# Side-chain swaps in a minibinder against a DUF4399 protein

The target is a DUF4399 domain-containing protein from Pseudomonadota.

Target sequence: MGLYSRIGMRQFTHIISIFLLLISTPIYTEDSKVFFIQPLNGDIVDRTFEVVFGIHGMKLAAAGTYEAKTGHHHLIIDSPLPDLAMPVPATKQYLHFGKAQDRVVISLEPGKHTLQMILGDGNHIPHDPPIYSEIVVIEVKP

Starting binder: QDLAAEFSRAFDRFMSQAETASADELRRLIRTFQQTAGQYIRQLQRRRNRDGSRDGDRRFYRRYRRFRRFRRSFERAREQQ

This is the structural model for those sequences.
Amino acid sequence: MGLYSRIGMRQFTHIISIFLLLISTPIYTEDSKVFFIQPLNGDIVDRTFEVVFGIHGMKLAAAGTYEAKTGHHHLIIDSPLPDLAMPVPATKQYLHFGKAQDRVVISLEPGKHTLQMILGDGNHIPHDPPIYSEIVVIEVKP
Amino acid sequence: QDLAAEFSRAFDRFMSQAETASADELRRLIRTFQQTAGQYIRQLQRRRNRDGSRDGDRRFYRRYRRFRRFRRSFERAREQQ
């Protein structure tokens, strides 16, 4: 005797159709990636060197852009991924490229360093799911 | 100032307006609310820079993520239809 609980049958069918489309459309997150063009893992670099960012499945856009499938790069130096629920910090270890830059010249102290990228939306917040690179380990010359 | 509570009320007003909006109206409402969210984020950042306060940050960003999911669902529905 649950006749009154059937209000919204059309809504349920619509929701189920959307859900099935999401399940049946594989690999959208796997199509979106960021990666280093340079430096590559194991590279030996001078103290001042160029980092070149690669992107696939997403469009670079400046901070303050809210269109779907857009974002801008953040470079992580010698630090872990940030809290994915919060804006990426703006520090010496977390660099923002809010003008949609695809490269940067940086200087680091001699020795081993780690580099990693993560994409952020127009408010500097990582996407859901997050889009980040593998970690590259480099050696900076004396 | 409780920026998270202010934003939550603004989000509730947005959702109320969205409930009866045409697709064109909803697109405009989403764009305007996104700009409003950006203003609140800048205020939170200024406060953190000024005095280190993080009061309400998690509540704010939880609500902001709900807005992003709503926007994405709308955009997907339009692309599939």

All structures and binding effects described here are computed, and none has been measured.

## Step 1

What does A4P do in the binder's first helix?

Prediction: Computed binding stays about level, so the starting design remains the current lead. Neither alanine nor proline keeps a contact with the target here. Proline can disrupt a helix, but is probably tolerated this near the start of the chain.

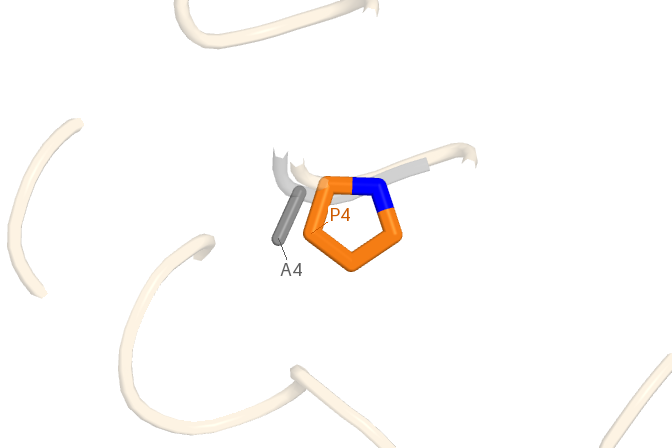
A4P, with no target residue near enough to draw; close-ups show old side chains in gray, new ones in orange and target residues in blue. In every panel, a dashed line is a polar contact in that particular model; the text counts only contacts that most of the models share.

## Step 2

How does Q45E in helix 2 fare?

Prediction: The effect is about neutral, and the swap is dropped. Binder Gln45 has no stable partner on the target. The modelled placement of the variant is too uncertain to show what the added negative charge does.

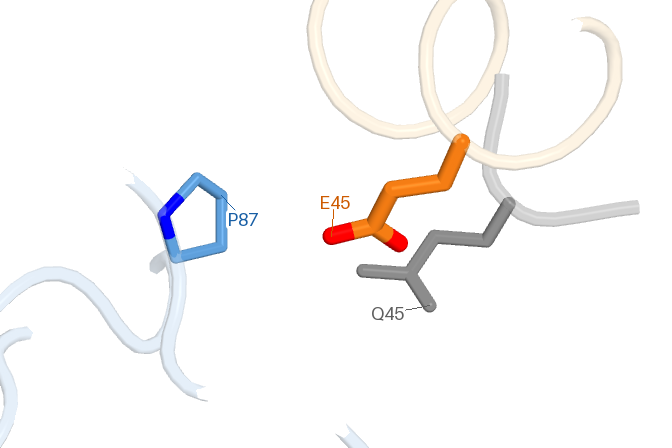
Q45E, with target Pro87.

## Step 3

What follows from R76K in helix 3?

Prediction: Computed binding hardly moves, and the current lead stays. Binder Arg76 rests against target Leu22, whereas lysine keeps the positive charge but makes no lasting contact.

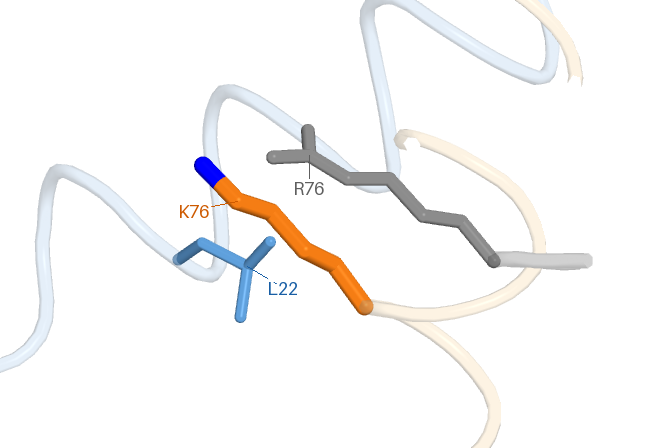
R76K, with target Leu22.

## Step 4

What happens when I41Y in helix 2 is paired with D57T in helix 3?

Prediction: The pair is predicted to impair binding and is discarded. Binder Ile41 sits against target Asn123, while binder Asp57 only grazes target Met86. A bulky tyrosine may fit poorly in isoleucine's place, but the variant's pose is unreliable and neither swap can be blamed alone.

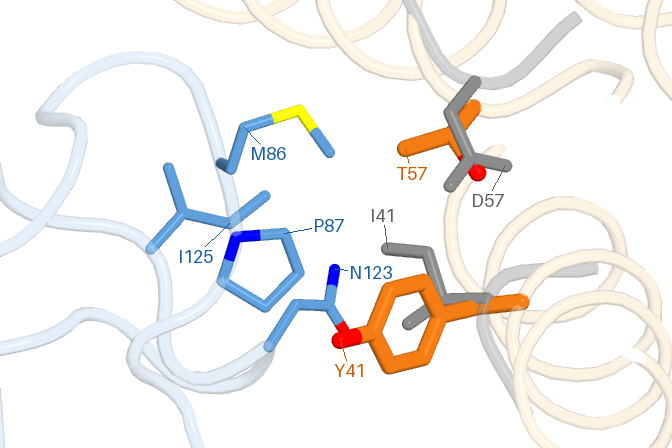
I41Y and D57T overlaid on the earlier pose, with target Met86, Pro87, Asn123 and Ile125.

## Step 5

What is the effect of R76L in helix 3?

Prediction: The variant scores about level with the current lead and is set aside. Leucine might seem a natural hydrophobic partner for target Leu22, yet it does not maintain the contact that arginine makes there.

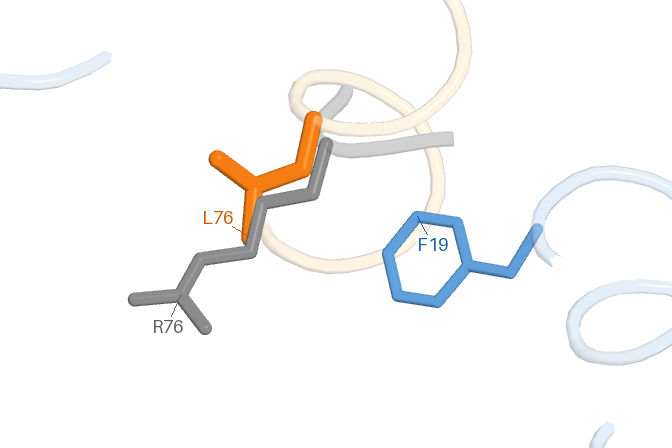
R76L, with target Phe19.

## Step 6

How do R72K and E75D act together in helix 3?

Prediction: Computed binding is much the same, so neither is kept. Binder Arg72 hydrogen-bonds to the backbone of target Asp128, and binder Glu75 brushes target Ala68. Both swaps preserve charge while shortening reach, but the new contacts cannot be assigned with confidence.

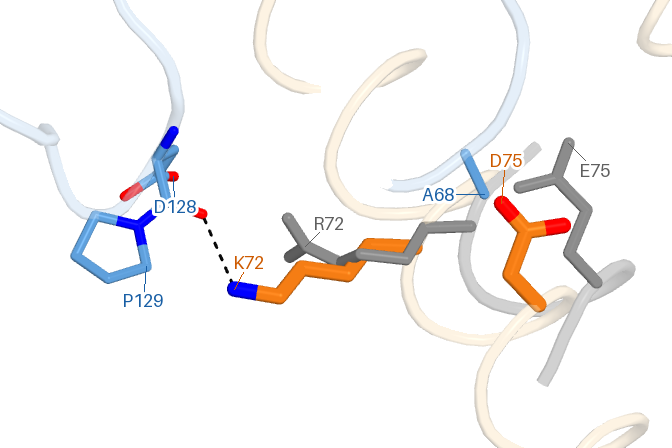
R72K and E75D, with target Ala68, Asp128 and Pro129.

## Step 7

What comes of R76M in helix 3?

Prediction: The predicted effect is negligible, and the current lead stands. Methionine gives up the contact with target Leu22, the binder shifts, and its Arg58 loses a salt bridge to target Asp83. Neither contact appears essential in this design.

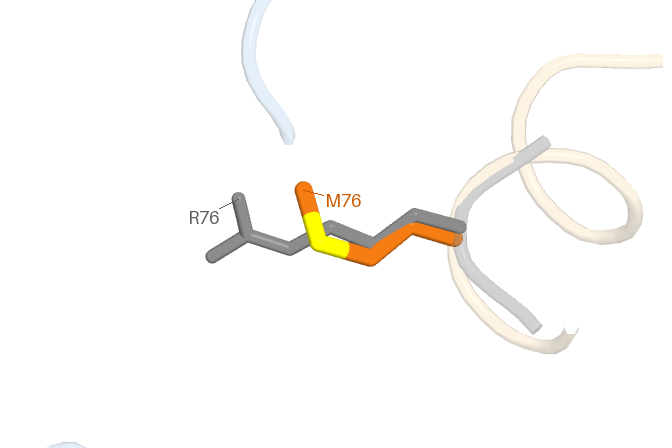
R76M, with no target residue close enough to show.

## Step 8

What if Q34T in helix 2 accompanies R48Y in the following loop?

Prediction: Modelled binding changes little, and both swaps are left behind. Binder Gln34 lies against target Tyr66, while binder Arg48 has no regular partner. The variant's position is uncertain, leaving the roles of the shorter threonine and the new aromatic ring unclear.

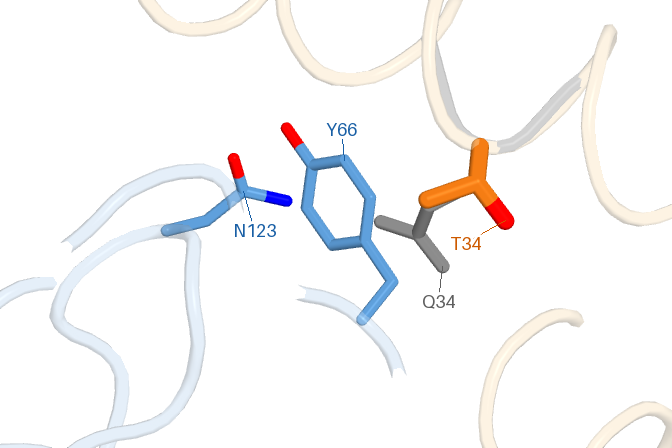
Q34T overlaid on the earlier pose, with target Tyr66 and Asn123.

## Step 9

How does the design respond to R58H in helix 3?

Prediction: It scores roughly even with the current lead, which is retained. Binder Arg58 forms a salt bridge with target Asp83. Histidine, shorter and mostly uncharged, is unlikely to reproduce it, though there is no dependable pose to check.

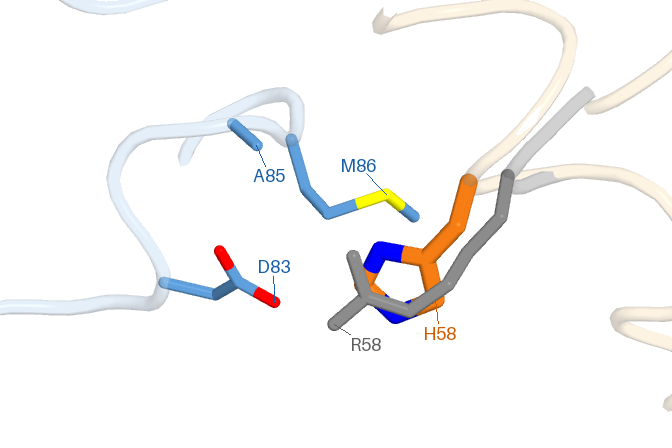
R58H, with target Asp83, Ala85 and Met86.

## Step 10

What does Q80H do near the end of helix 3?

Prediction: Computed binding holds steady, and the swap is not adopted. The binder settles differently, but neither glutamine nor histidine engages the target consistently.

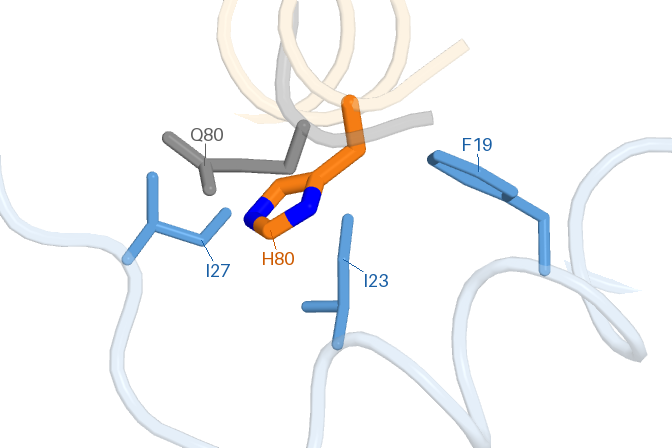
Q80H, with target Phe19, Ile23 and Ile27.

## Step 11

How does the charge reversal R76E in helix 3 fare?

Prediction: No clear change is predicted, so the current lead stays. The pose moves and the contact with target Leu22 disappears. Lysine, leucine, methionine and glutamate all give similar results, suggesting that binder position 76 contributes little.

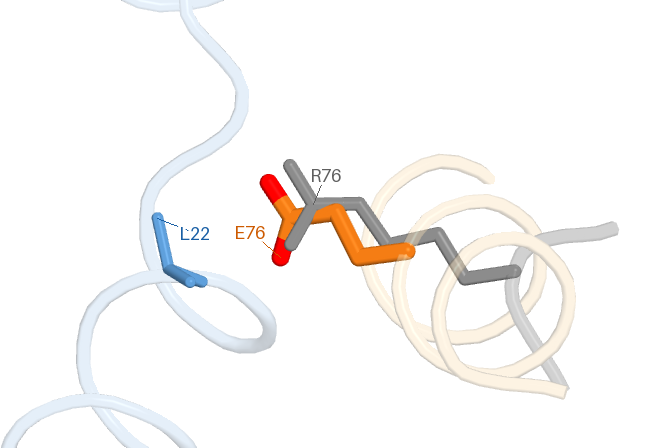
R76E, with target Leu22.

## Step 12

What happens with R71N in helix 3?

Prediction: The predicted effect is close to neutral, and the swap is dropped. Binder Arg71 only skims target Tyr66. With the shorter asparagine, the binder repositions and this residue has no persistent contact.

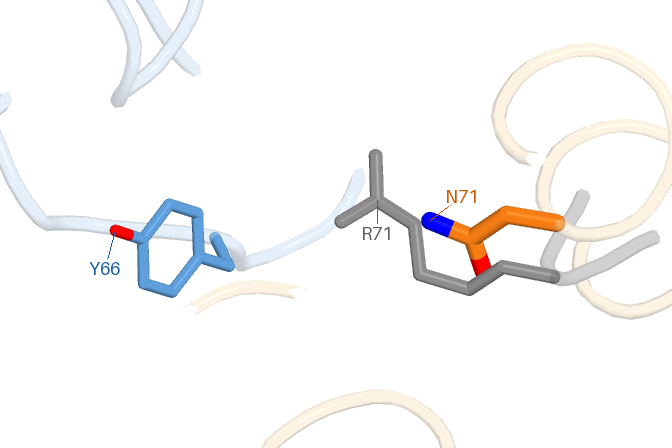
R71N, with target Tyr66.

## Step 13

What happens with R71K at the same position?

Prediction: Computed binding goes up, and this variant becomes the current lead. Where arginine made a glancing contact, binder Lys71 hydrogen-bonds to the backbone of target Tyr66. Lysine may offer the reach that asparagine lacks, with a tip that fits more easily than arginine's.

The pose also changes. Binder Arg31 gains a salt bridge to target Glu67, and binder Gln34 gains hydrogen bonds to target Asp121 and Asn123, the latter involving backbone. The bridge from binder Arg58 to target Asp83 is lost.

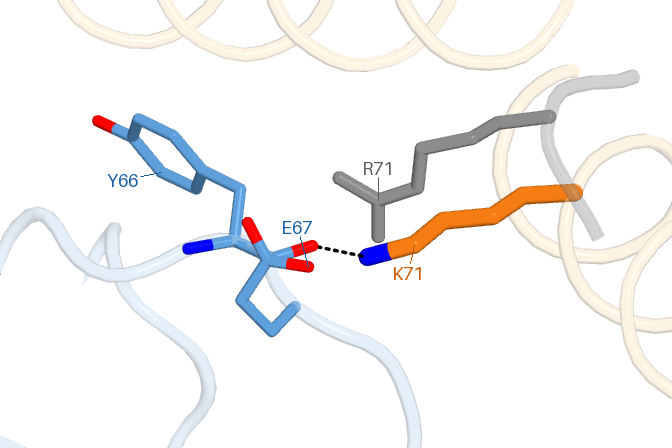
R71K, with target Tyr66 and Glu67.

## Step 14

What do S53D, in the loop before helix 3, and R76E do together?

Prediction: The pair is predicted to improve binding, and both join Lys71 in the current lead. Binder Asp53 lightly touches target Met86, where serine had no stable contact. Binder position 76 has no regular partner before or after.

As the binder shifts, its Arg58 regains target Asp83, its Arg65 leans on target Ile125, and its Arg68 hydrogen-bonds to that isoleucine's backbone. The bonds that binder Arg31 and Gln34 gained in step 13 disappear. The benefit may come from this rearrangement. R76E alone is neutral in step 11, but that design lacks Lys71, so neither swap can take sole credit.

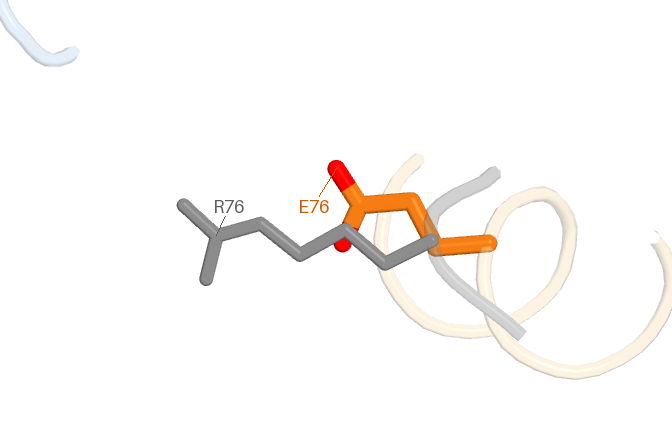
R76E, with no target residue within drawing distance.

## Step 15

What is the effect of the charge reversal R72D in helix 3?

Prediction: The predicted effect is strongly positive, and the swap enters the current lead. Binder Arg72 hydrogen-bonds to the backbone of target Asp128, whereas Asp72 nestles against target Ala68. In the shifted pose, binder Arg68 gains a salt bridge to target Asp128, and binder Glu75 hydrogen-bonds to the backbone of target Ala68.

One reading is that replacing a long, positive side chain frees target Asp128 for a better-placed partner. That would fit the neutral result with lysine in step 6, although that variant differs elsewhere too.

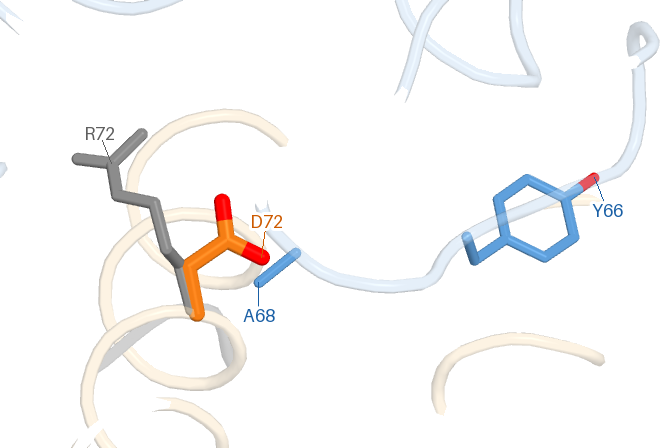
R72D, with target Tyr66 and Ala68.

## Step 16

What comes of G38N in helix 2?

Prediction: The variant scores above the current lead and replaces it. Binder Gly38 has no side chain and no lasting contact. Asparagine lies against target Tyr66 and hydrogen-bonds to both it and target Asn123. Its amide, able to donate and accept hydrogen bonds, seems to suit these polar neighbours enough to outweigh a lost bond from binder Tyr64 to target Asp121.

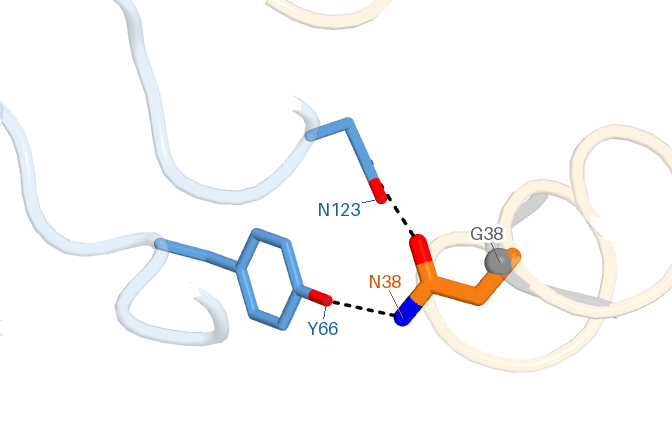
G38N, with target Tyr66 and Asn123.

## Step 17

How does Y61N in helix 3 fare?

Prediction: Computed binding goes down sharply, so the current lead keeps its tyrosine. Binder Tyr61 covers a hydrophobic patch formed by target Met86, Pro87 and Ile125. Asparagine instead touches target Ala85 and hydrogen-bonds to its backbone.

The binder moves, bringing its Gln45 against target Pro87 and restoring its Tyr64 bond to target Asp121, but breaking its Arg68 bridge to target Asp128. The new contacts apparently cannot replace that bridge and the ring's broad nonpolar surface.

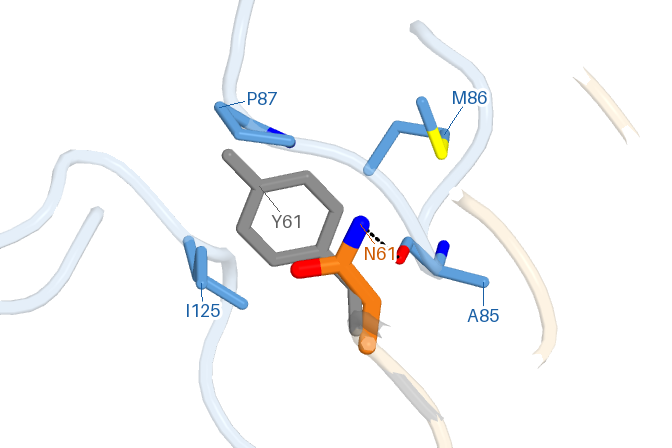
Y61N, with target Ala85, Met86, Pro87 and Ile125.

## Which design comes out best?

The lead from step 16 carries G38N, S53D, R71K, R72D and R76E. Its predicted binding is far better than that of the starting design, and its interface is modelled with confidence.

Final binder: QDLAAEFSRAFDRFMSQAETASADELRRLIRTFQQTANQYIRQLQRRRNRDGDRDGDRRFYRRYRRFRRFKDSFEEAREQQ

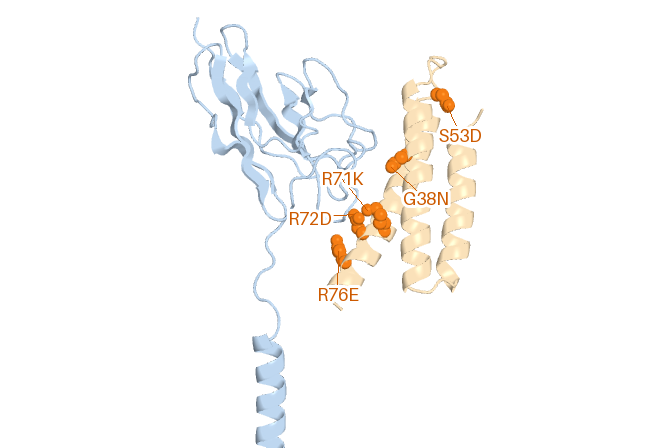
The final complex, with the target in pale blue, the binder in pale orange and side chains changed from the start as orange spheres.

## What does this target want from a binder?

The predictions favor an interface carried by binder helix 3, with support from helix 2, against the target's loops. At binder position 61 they favor a large aromatic side chain over target Met86, Pro87 and Ile125. Binder Tyr64 adds packing on target Ile125, as binder Ile41 does on target Asn123.

Positive side chains meet the target's acidic residues. Binder Arg54 and Arg58 pair with target Asp83, while binder Arg65, Arg68 and Arg69 pair with target Asp128, and Arg68 also reaches target Asp121. Most of these roles rest on the modelled structure alone, and Arg58 appears replaceable in the starting design.

Near target Tyr66 and Ala68, the predictions favor a small amide at binder position 38, lysine at 71 and a short, acidic aspartate at 72. They argue against a small polar replacement for binder Tyr61, and against combining I41Y with D57T. The single swaps tried at binder positions 4, 45, 76 and 80 make little predicted difference.